# Fitting an antibody to the GGDEF domain of NbdA

How does an antibody grip a surface made largely of charges, polar groups and small residues? This site on the GGDEF domain of NbdA, a cyclic di-GMP phosphodiesterase from Pseudomonas aeruginosa, presents a helix face and an adjoining loop. Polar groups that give up water there need new partners.

Target: KGLAVMFLDLDHFKRINDSLGHDSGDQLLKIVSERIRSVLRDSDVVARFAGDEFCVLADLTQDHEAHILSQRLMQKMKEPIALDGRTLVMTASVGVSLYPNDGEQCEELLKNAGLALHQSKACGRNNAQFFSR

Starting antibody Fv: VH: QVQLVQSGAEVKKPGASVKVSCKASGYTFTKSDINWMRQAPGQGLEWMGWIIPRYDHPTYADKFQGRVTFTLDTSISTAYMELSRLRSDDTAVYYCARTADDDDPPGQLAIWGQGTLVTVSS VL: DVVMTQSPLSLPVTLGQPASISCRSSQSLVTNSGYNDLHWYLQKPGQSPQLLIYEASNRASGVPDRFSGSGSGTDFTLKISRVEAEDVGVYYCMQGLNGLLTFGQGTKLEIK

Predicted complex (target, then binder):
Amino acid sequence: KGLAVMFLDLDHFKRINDSLGHDSGDQLLKIVSERIRSVLRDSDVVARFAGDEFCVLADLTQDHEAHILSQRLMQKMKEPIALDGRTLVMTASVGVSLYPNDGEQCEELLKNAGLALHQSKACGRNNAQFFSR
Amino acid sequence: QVQLVQSGAEVKKPGASVKVSCKASGYTFTKSDINWMRQAPGQGLEWMGWIIPRYDHPTYADKFQGRVTFTLDTSISTAYMELSRLRSDDTAVYYCARTADDDDPPGQLAIWGQGTLVTVSS
Amino acid sequence: DVVMTQSPLSLPVTLGQPASISCRSSQSLVTNSGYNDLHWYLQKPGQSPQLLIYEASNRASGVPDRFSGSGSGTDFTLKISRVEAEDVGVYYCMQGLNGLLTFGQGTKLEIK
């Protein structure tokens, strides 16, 4: 069966984090992690890499499911977050690679999802990019 | 504190290659892309491409595809630009540059190297 | 390919007077996030370029407030409210849409 590897990055997190009160950045990242998990099935995995970067592993029965999931993740991130007496609205950028077409090894899939995420940011953030050769 | 320091001027003959170095300091080298530009005497700036250090992945402007190679040596925080099959119209000052912050959009090149003059003459 | 066109290419200005530089792109520079991927640089004589304005209208760190940028889509303007001697150099607009950078031809600002 297929697998999607997705990197998700919070747009402008450093600017937002710098504007928050003491220790609120870690709480923001916990809220984001909970939001990502709320979109995923029990069989899917989310892990935080570093800072504001998250990796999602999702089993696919059909290829179009990765596109649907990426859109649901992006929409979920746009919901307002109540934190420290403020309401925060942010967006996310997503890069996607698909097993086996975009790689058969873990390292290749992760690199290609990362390149797709980089392209998402280069396109102005707040979008999902699928790896293409 | 963040700095990009480039190698010194070079004089080359047509048909040769040149390799310009760009040494980074004051930040984690793998966290920011390195862009390469050039500027011929009396002319404007021209983007040559960029490299993503985290993935060792270059992107080249179409004009330079096939003649330019971007590489890295992460152990000394240094990026390299090599231009082959030099012609007299490759005479230019070559620059490396990056954004001020890892999160800044790619078009916000706030930190530039000092430039490297490459002269191609017979 | 995005073409960036600046005018004027040469701009003699009297000290203390305003200056205005126009930049036009062959296509809209509005990104998916709604900002304009248009930036302005100044290259003073003998120096590397320095970033002046990012995202059409935001001054970079350390840039005096006599510099301002405006515009959207395909038409952009850099203004200097009162030109000082240190403002001499070549001004470039640059677009970064989709991570493929293109500079305008440059506008040389000189004191009359």
């Amino acid at each position: 069966k297929g697998l999607a590897v997705m990197f998700l990055d919070l747009d402008h997190f450093k600017r937002i984090n710098d504007s928050l009160g003491h220790d609120s950045g870690d709480q923001l990242l916990k809220i984001v992690s909970e939001r990502i998990r709320s979109v995923l099935r029990d069989s899917d995995v989310v892990a935080r890499f570093a800072g504001d970067e998250f990796c999602v592993l999702a089993d696919l029965t059909q290829d179009h499911e990765a596109h649907i999931l990426s859109q649901r993740l992006m929409q979920k991130m746009k919901e307002p977050i109540a934190l420290d007496g403020r309401t925060l609205v942010m967006t996310a950028s997503v890069g996607v690679s698909l097993y086996p077409n975009d790689g058969e090894q873990c390292e290749e899939l992760l690199k290609n999802a990362g390149l797709a995420l980089h392209q998402s940011k280069a396109c102005g953030r707040n979008n999902a990019q699928f790896f293409s050769r | 504190q963040v700095q990009l320091v480039q190698s010194g001027a070079e004089v080359k003959k047509p048909g040769a290659s040149v390799k310009v170095s760009c040494k980074a300091s004051g930040y984690t080298f793998t966290k920011s892309d390195i862009n390469w530009m050039r500027q011929a005497p009396g002319q404007g700036l021209e983007w040559m491409g960029w490299i993503i250090p985290r993935y060792d992945h270059p992107t080249y402007a179409d004009k330079f595809q096939g003649r330019v190679t971007f590489t890295l040596d992460t152990s000394i925080s240094t990026a390299y630009m090599e231009l082959s099959r030099l012609r007299s119209d490759d005479t230019a000052v070559y620059y490396c540059a990056r954004t001020a912050d890892d999160d800044d959009p790619p078009g916000q090149l706030a930190i530039w190297g000092q430039g490297t003059l490459v002269t191609v003459s017979s | 390919d995005v073409v960036m066109t600046q005018s004027p290419l040469s701009l003699p200005v009297t000290l203390g007077q305003p200056a205005s530089i126009s930049c036009r792109s062959s296509q809209s520079l509005v990104t998916n996030s709604g900002y304009n991927d248009l930036h302005w640089y100044l290259q003073k004589p003998g120096q590397s370029p320095q970033l002046l304005i990012y995202e059409a209208s935001n001054r970079a760190s350390g840039v005096p407030d006599r510099f301002s940028g405006s515009g959207s889509g395909t038409d952009f303007t850099l203004k200097i409210s009162r030109v000082e001697a240190e403002d001499v150099g070549v001004y470039y607009c640059m677009q970064g849409l989709n991570g493929l950078l293109t500079f305008g031809q440059g506008t040389k600002l000189e004191i009359k």

HC and LC mark the antibody's heavy and light chains, each numbered sequentially, and residues without either label belong to the target. All structures and binding effects here are computed, not measured. Each variant is made from and compared with the baseline, the best design so far.

## HC tryptophan 50 to methionine, HC arginine 54 to lysine

Problem: If both mutations were made, would binding suffer?

Solution: No, predicted binding improves, and this variant becomes the baseline. HC Trp50 rests against His118, which the slimmer methionine only grazes. HC Lys54 keeps the positive charge and the salt bridge to Glu53, while LC Gly99 loses a backbone hydrogen bond to Ala122. These contacts do not explain the gain.

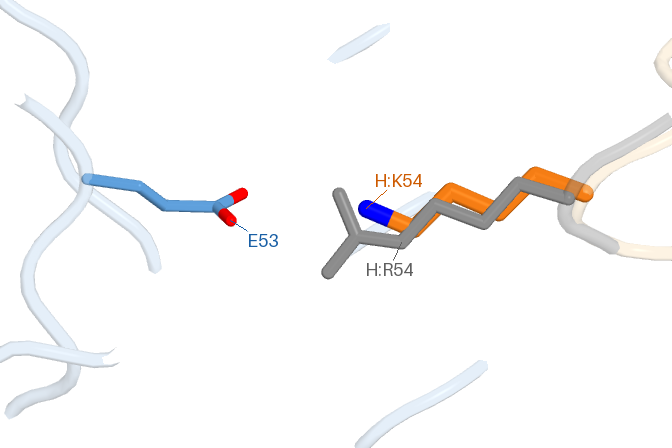
HC arginine 54 to lysine beside Glu53, with the old side chain gray, the new one orange and the target blue. Throughout, dashed lines are the polar contacts of just the one model drawn; only those that persist from model to model count as bonds in the text.

## LC threonine 31 to asparagine

Problem: True or false: with LC Asn31, the antibody binds less well than the baseline.

Solution: False; predicted binding is slightly better, and the mutation stays. Both side chains lie against Gly124, but neighboring LC Asn32 gains a backbone hydrogen bond with Cys123 and contact with Asn127. A better-seated loop may outweigh the lost links from HC Asp101 to Lys14 and from the HC Asp103 backbone to Arg125.

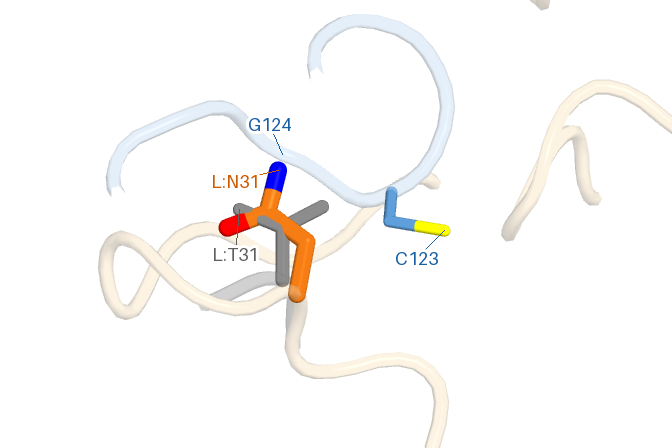
LC threonine 31 to asparagine, with Cys123 and Gly124.

## HC isoleucine 52 to leucine, LC glycine 99 to isoleucine

Problem: Hypothetically, would this pair make binding worse or better?

Solution: Far worse, by prediction, so the baseline stands. HC Leu52 still meets His118. LC Gly99 only brushes Ala122, whereas isoleucine presses on His118 and Gln119. HC Asp33 stops packing on His118, and HC Tyr55 trades Leu115 for Phe7 and Glu53. Added bulk may displace the antibody along the helix, though either mutation could be responsible.

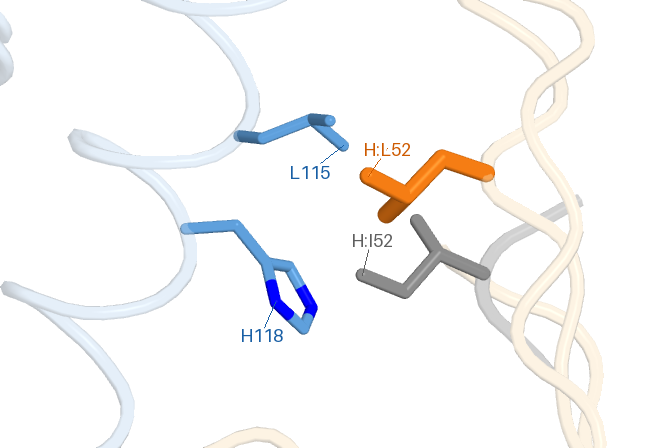
HC isoleucine 52 to leucine, with Leu115 and His118.

## HC aspartate 33 to serine, LC serine 33 to histidine

Problem: If these two mutations were made, would binding suffer?

Solution: Yes, predicted binding suffers greatly, and neither is kept. In the baseline, HC Asp33 touches and hydrogen-bonds to His118, while LC Ser33 bonds to the Gly124 backbone. The variant cannot be placed reliably on the target, so there are no new contacts to interpret.

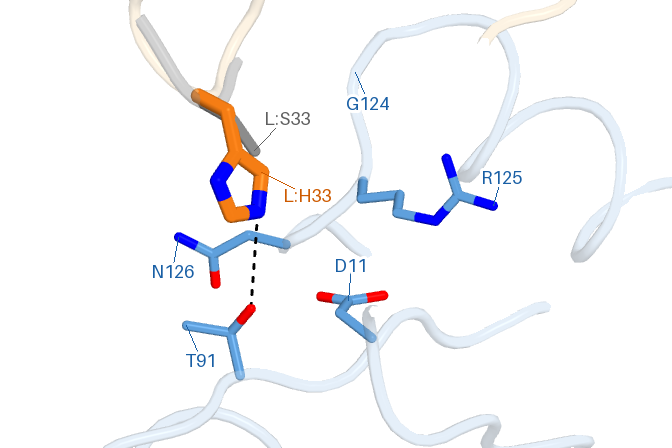
LC serine 33 to histidine, with Gly124, Arg125 and Asn126.

## HC aspartate 104 to glutamate

Problem: True or false: with HC Glu104, binding falls below the baseline.

Solution: False; modelled binding is about equal, and the baseline stays. The aspartate has no steady partner, while the longer glutamate reaches Arg15 for a salt bridge. The links to Lys14 and Arg125 return, but HC Tyr55 loses its backbone bond to Lys111. Salt bridges must compete with water, which may limit the benefit.

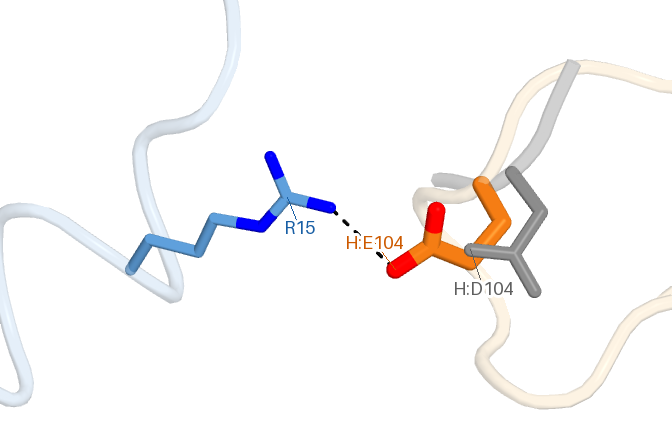
HC aspartate 104 to glutamate, with Arg15.

## HC histidine 57 to tryptophan, LC asparagine 98 to alanine

Problem: Would HC Trp57 with LC Ala98 make a worse binder or a better one?

Solution: Slightly worse in the prediction, so both are dropped. Tryptophan keeps histidine's contact with Leu115 and adds Phe131. Alanine retains a backbone bond with Ala122 but loses asparagine's contacts with Gln119 and Cys123. Those losses may outweigh the larger ring's extra packing.

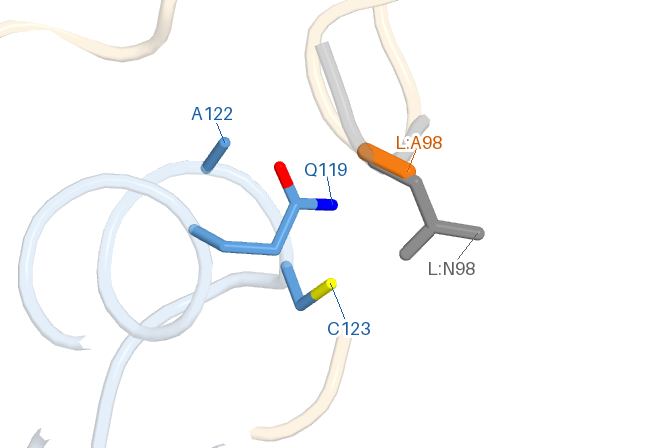
LC asparagine 98 to alanine, with Gln119, Ala122 and Cys123.

## HC aspartate 33 to serine

Problem: If this mutation were made alone, would binding suffer?

Solution: Yes, computed binding is far worse, and the aspartate stays. Serine still hydrogen-bonds to His118 but no longer packs against it, and HC Tyr55 lets go of Lys111. New contacts with His12 and Arg125 do not compensate. A hydrogen bond alone seems insufficient here, and aspartate's charge and shape probably both suit the histidine ring.

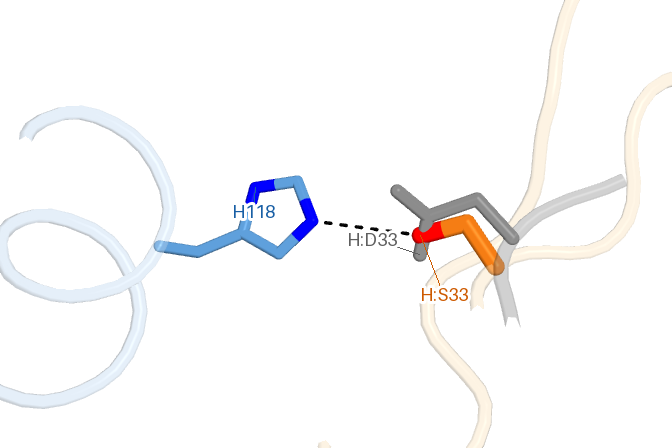
HC aspartate 33 to serine, with His118.

## HC isoleucine 52 to glutamine, LC glycine 96 to arginine

Problem: True or false: with this pair, the antibody no longer binds as well.

Solution: True, it is predicted to bind less well, and the baseline holds. Glutamine preserves the His118 contact with a more polar side chain. Arginine bonds to the Ala122 backbone, where glycine has no steady contact. However, HC Pro106 leaves Ala122 and HC Asp103 loses its salt bridge with Arg125, possibly because arginine crowds their loop.

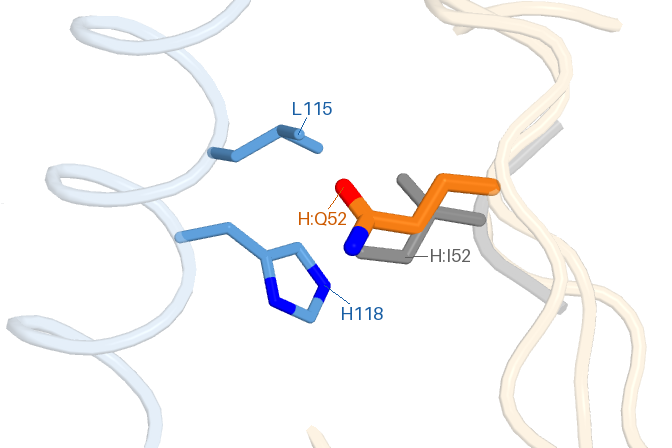
HC isoleucine 52 to glutamine, with Leu115 and His118.

## HC aspartate 33 to histidine, HC proline 106 to tyrosine

Problem: Hypothetically, would these two aromatic rings make binding worse or better?

Solution: Worse, as modelled, and neither is retained. HC His33 touches His118 without aspartate's hydrogen bond. HC Tyr106 extends proline's Ala122 contact to Lys121 and His118, hydrogen-bonding to the latter, while LC Asn98 loses Gln119 and Cys123. Engaging His118 from another position apparently fails to make up for these losses.

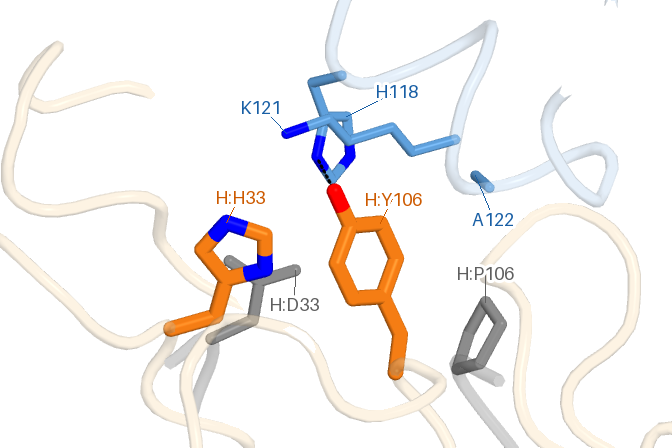
HC proline 106 to tyrosine and HC aspartate 33 to histidine, with His118, Lys121 and Ala122.

## LC asparagine 32 to glycine, LC serine 33 to aspartate

Problem: If both neighbors were mutated, would binding suffer?

Solution: Yes, predicted binding weakens, leaving the baseline unchanged. Glycine loses asparagine's packing on Cys123 and Asn127, and its backbone bond moves from Cys123 to Gly124. LC Asp33 still bonds with Gly124 and adds His12, but LC Asn98 again loses Gln119 and Cys123. A side chain at LC position 32 may help keep the loops aligned.

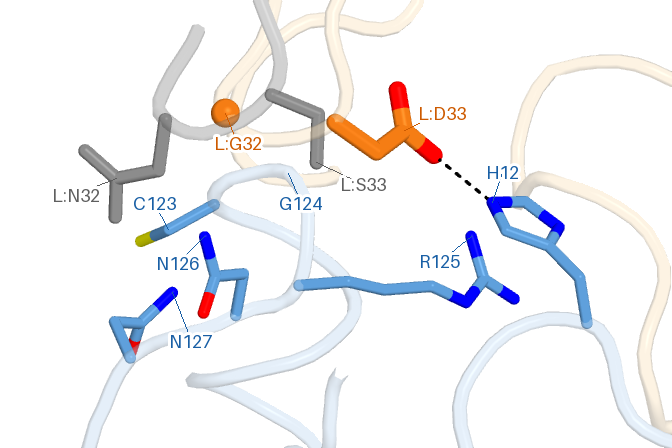
LC asparagine 32 to glycine and LC serine 33 to aspartate, with His12 and Cys123 through Asn127.

## LC asparagine 32 to threonine, LC glycine 96 to serine

Problem: True or false: with LC Thr32 and LC Ser96, the antibody binds less well.

Solution: False; computed binding is slightly better, and this becomes the baseline. Threonine keeps asparagine's contacts and adds hydrogen bonds to Asn127 and the backbones of Cys123, Gly124 and Arg125. Its hydroxyl can both donate and accept, which plausibly suits exposed backbone. LC Ser96 makes a new, glancing contact with Ala122, and its contribution cannot be separated.

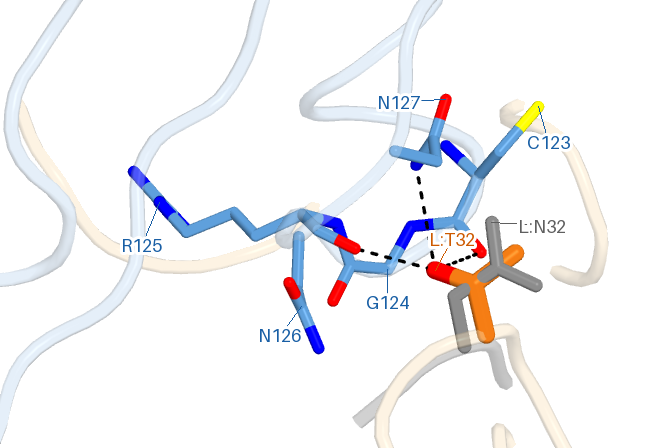
LC asparagine 32 to threonine, with Cys123 through Asn127.

## HC proline 106 to phenylalanine, LC threonine 32 to asparagine

Problem: Would this combination make binding worse or better?

Solution: Neither; the prediction is about level, and the baseline remains. Phenylalanine covers His118 and Lys121 as well as proline's partner Ala122. Asparagine holds Cys123 but gives up threonine's bonds to Gly124, Arg125 and Asn127, while LC Ser33 picks up the Arg125 backbone. Gains and losses may cancel.

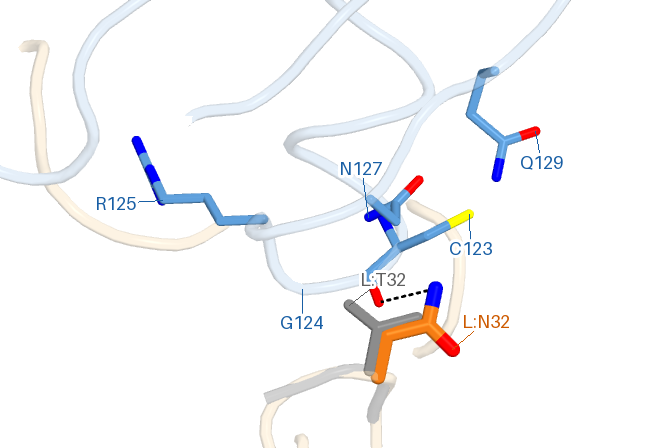
LC threonine 32 to asparagine, with Cys123, Gly124, Arg125 and Asn127.

## LC asparagine 31 to serine, LC threonine 32 to asparagine

Problem: If these adjacent mutations were made, would binding suffer?

Solution: Yes, binding is expected to weaken, and the variant is set aside. LC Ser31 only skims Cys123 and Gly124, losing asparagine's firmer contact with Gly124. LC Asn32 keeps just the backbone bond with Cys123, and HC Asp101 loses its Lys14 salt bridge. A looser hold on the target loop is a likely cause.

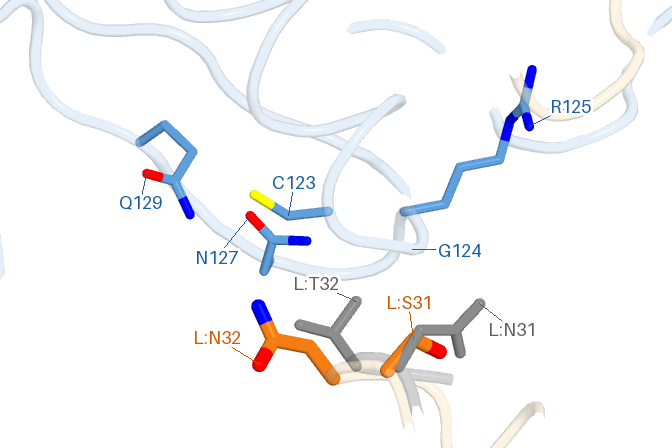
LC threonine 32 to asparagine and LC asparagine 31 to serine, with Cys123, Gly124, Arg125 and Asn127.

## HC aspartate 33 to threonine, HC tyrosine 55 to phenylalanine

Problem: True or false: this variant no longer binds as well as the baseline.

Solution: True, predicted binding is weaker, and neither mutation stays. Threonine bonds to His118 without aspartate's packing. Phenylalanine keeps tyrosine's contacts with Lys111, Gly114 and Leu115 and adds a backbone bond to Lys111. The salt bridges to Glu53 and Lys14 disappear. The earlier serine variant casts suspicion on losing HC Asp33, without clearing phenylalanine.

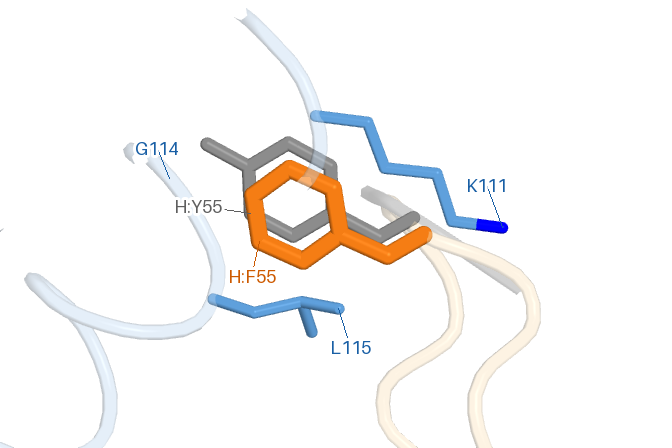
HC tyrosine 55 to phenylalanine, with Lys111, Gly114 and Leu115.

## What does this target want from a binder?

The best design carries HC Met50, HC Lys54, LC Asn31, LC Thr32 and LC Ser96. Its interface is confidently modelled, and its predicted binding is far better than the starting antibody's.

Final design: VH: QVQLVQSGAEVKKPGASVKVSCKASGYTFTKSDINWMRQAPGQGLEWMGMIIPKYDHPTYADKFQGRVTFTLDTSISTAYMELSRLRSDDTAVYYCARTADDDDPPGQLAIWGQGTLVTVSS VL: DVVMTQSPLSLPVTLGQPASISCRSSQSLVNTSGYNDLHWYLQKPGQSPQLLIYEASNRASGVPDRFSGSGSGTDFTLKISRVEAEDVGVYYCMQSLNGLLTFGQGTKLEIK

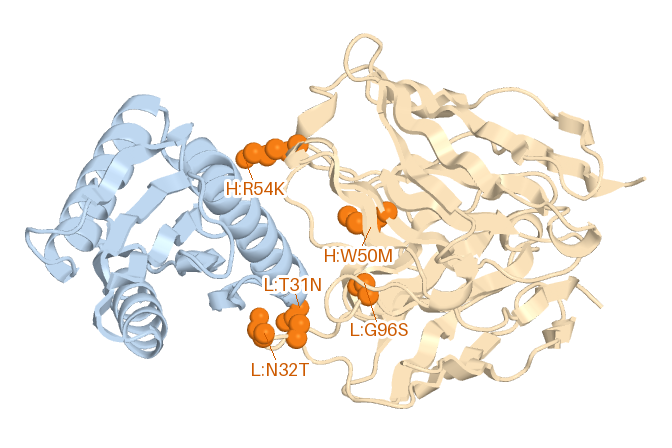
The final complex, with the target pale blue, the antibody pale orange and the mutated side chains as orange spheres.

Along the helix, the predictions most clearly favor aspartate at HC position 33, both packing and hydrogen-bonding with His118. Every variant replacing it fares worse. Around it, HC Ile52 and HC Pro106 offer nonpolar surfaces to His118 and Ala122, and the rings of HC Tyr55 and HC His57 cover Leu115. HC Lys54 and HC Asp101 supply opposite charges to Glu53 and Lys14.

From Cys123 to Asn127, the predictions favor compact polar side chains that fit closely or bond to backbone: LC Asn31, LC Thr32, LC Ser33 and LC Asn98. They disfavor variants that trim LC positions 31, 32 or 98 to serine, glycine or alanine respectively, or put bulky residues at LC positions 96 or 99, although that evidence comes from paired mutations. Above all, they discourage adding contacts at the cost of the existing fit around His118 and the target loop.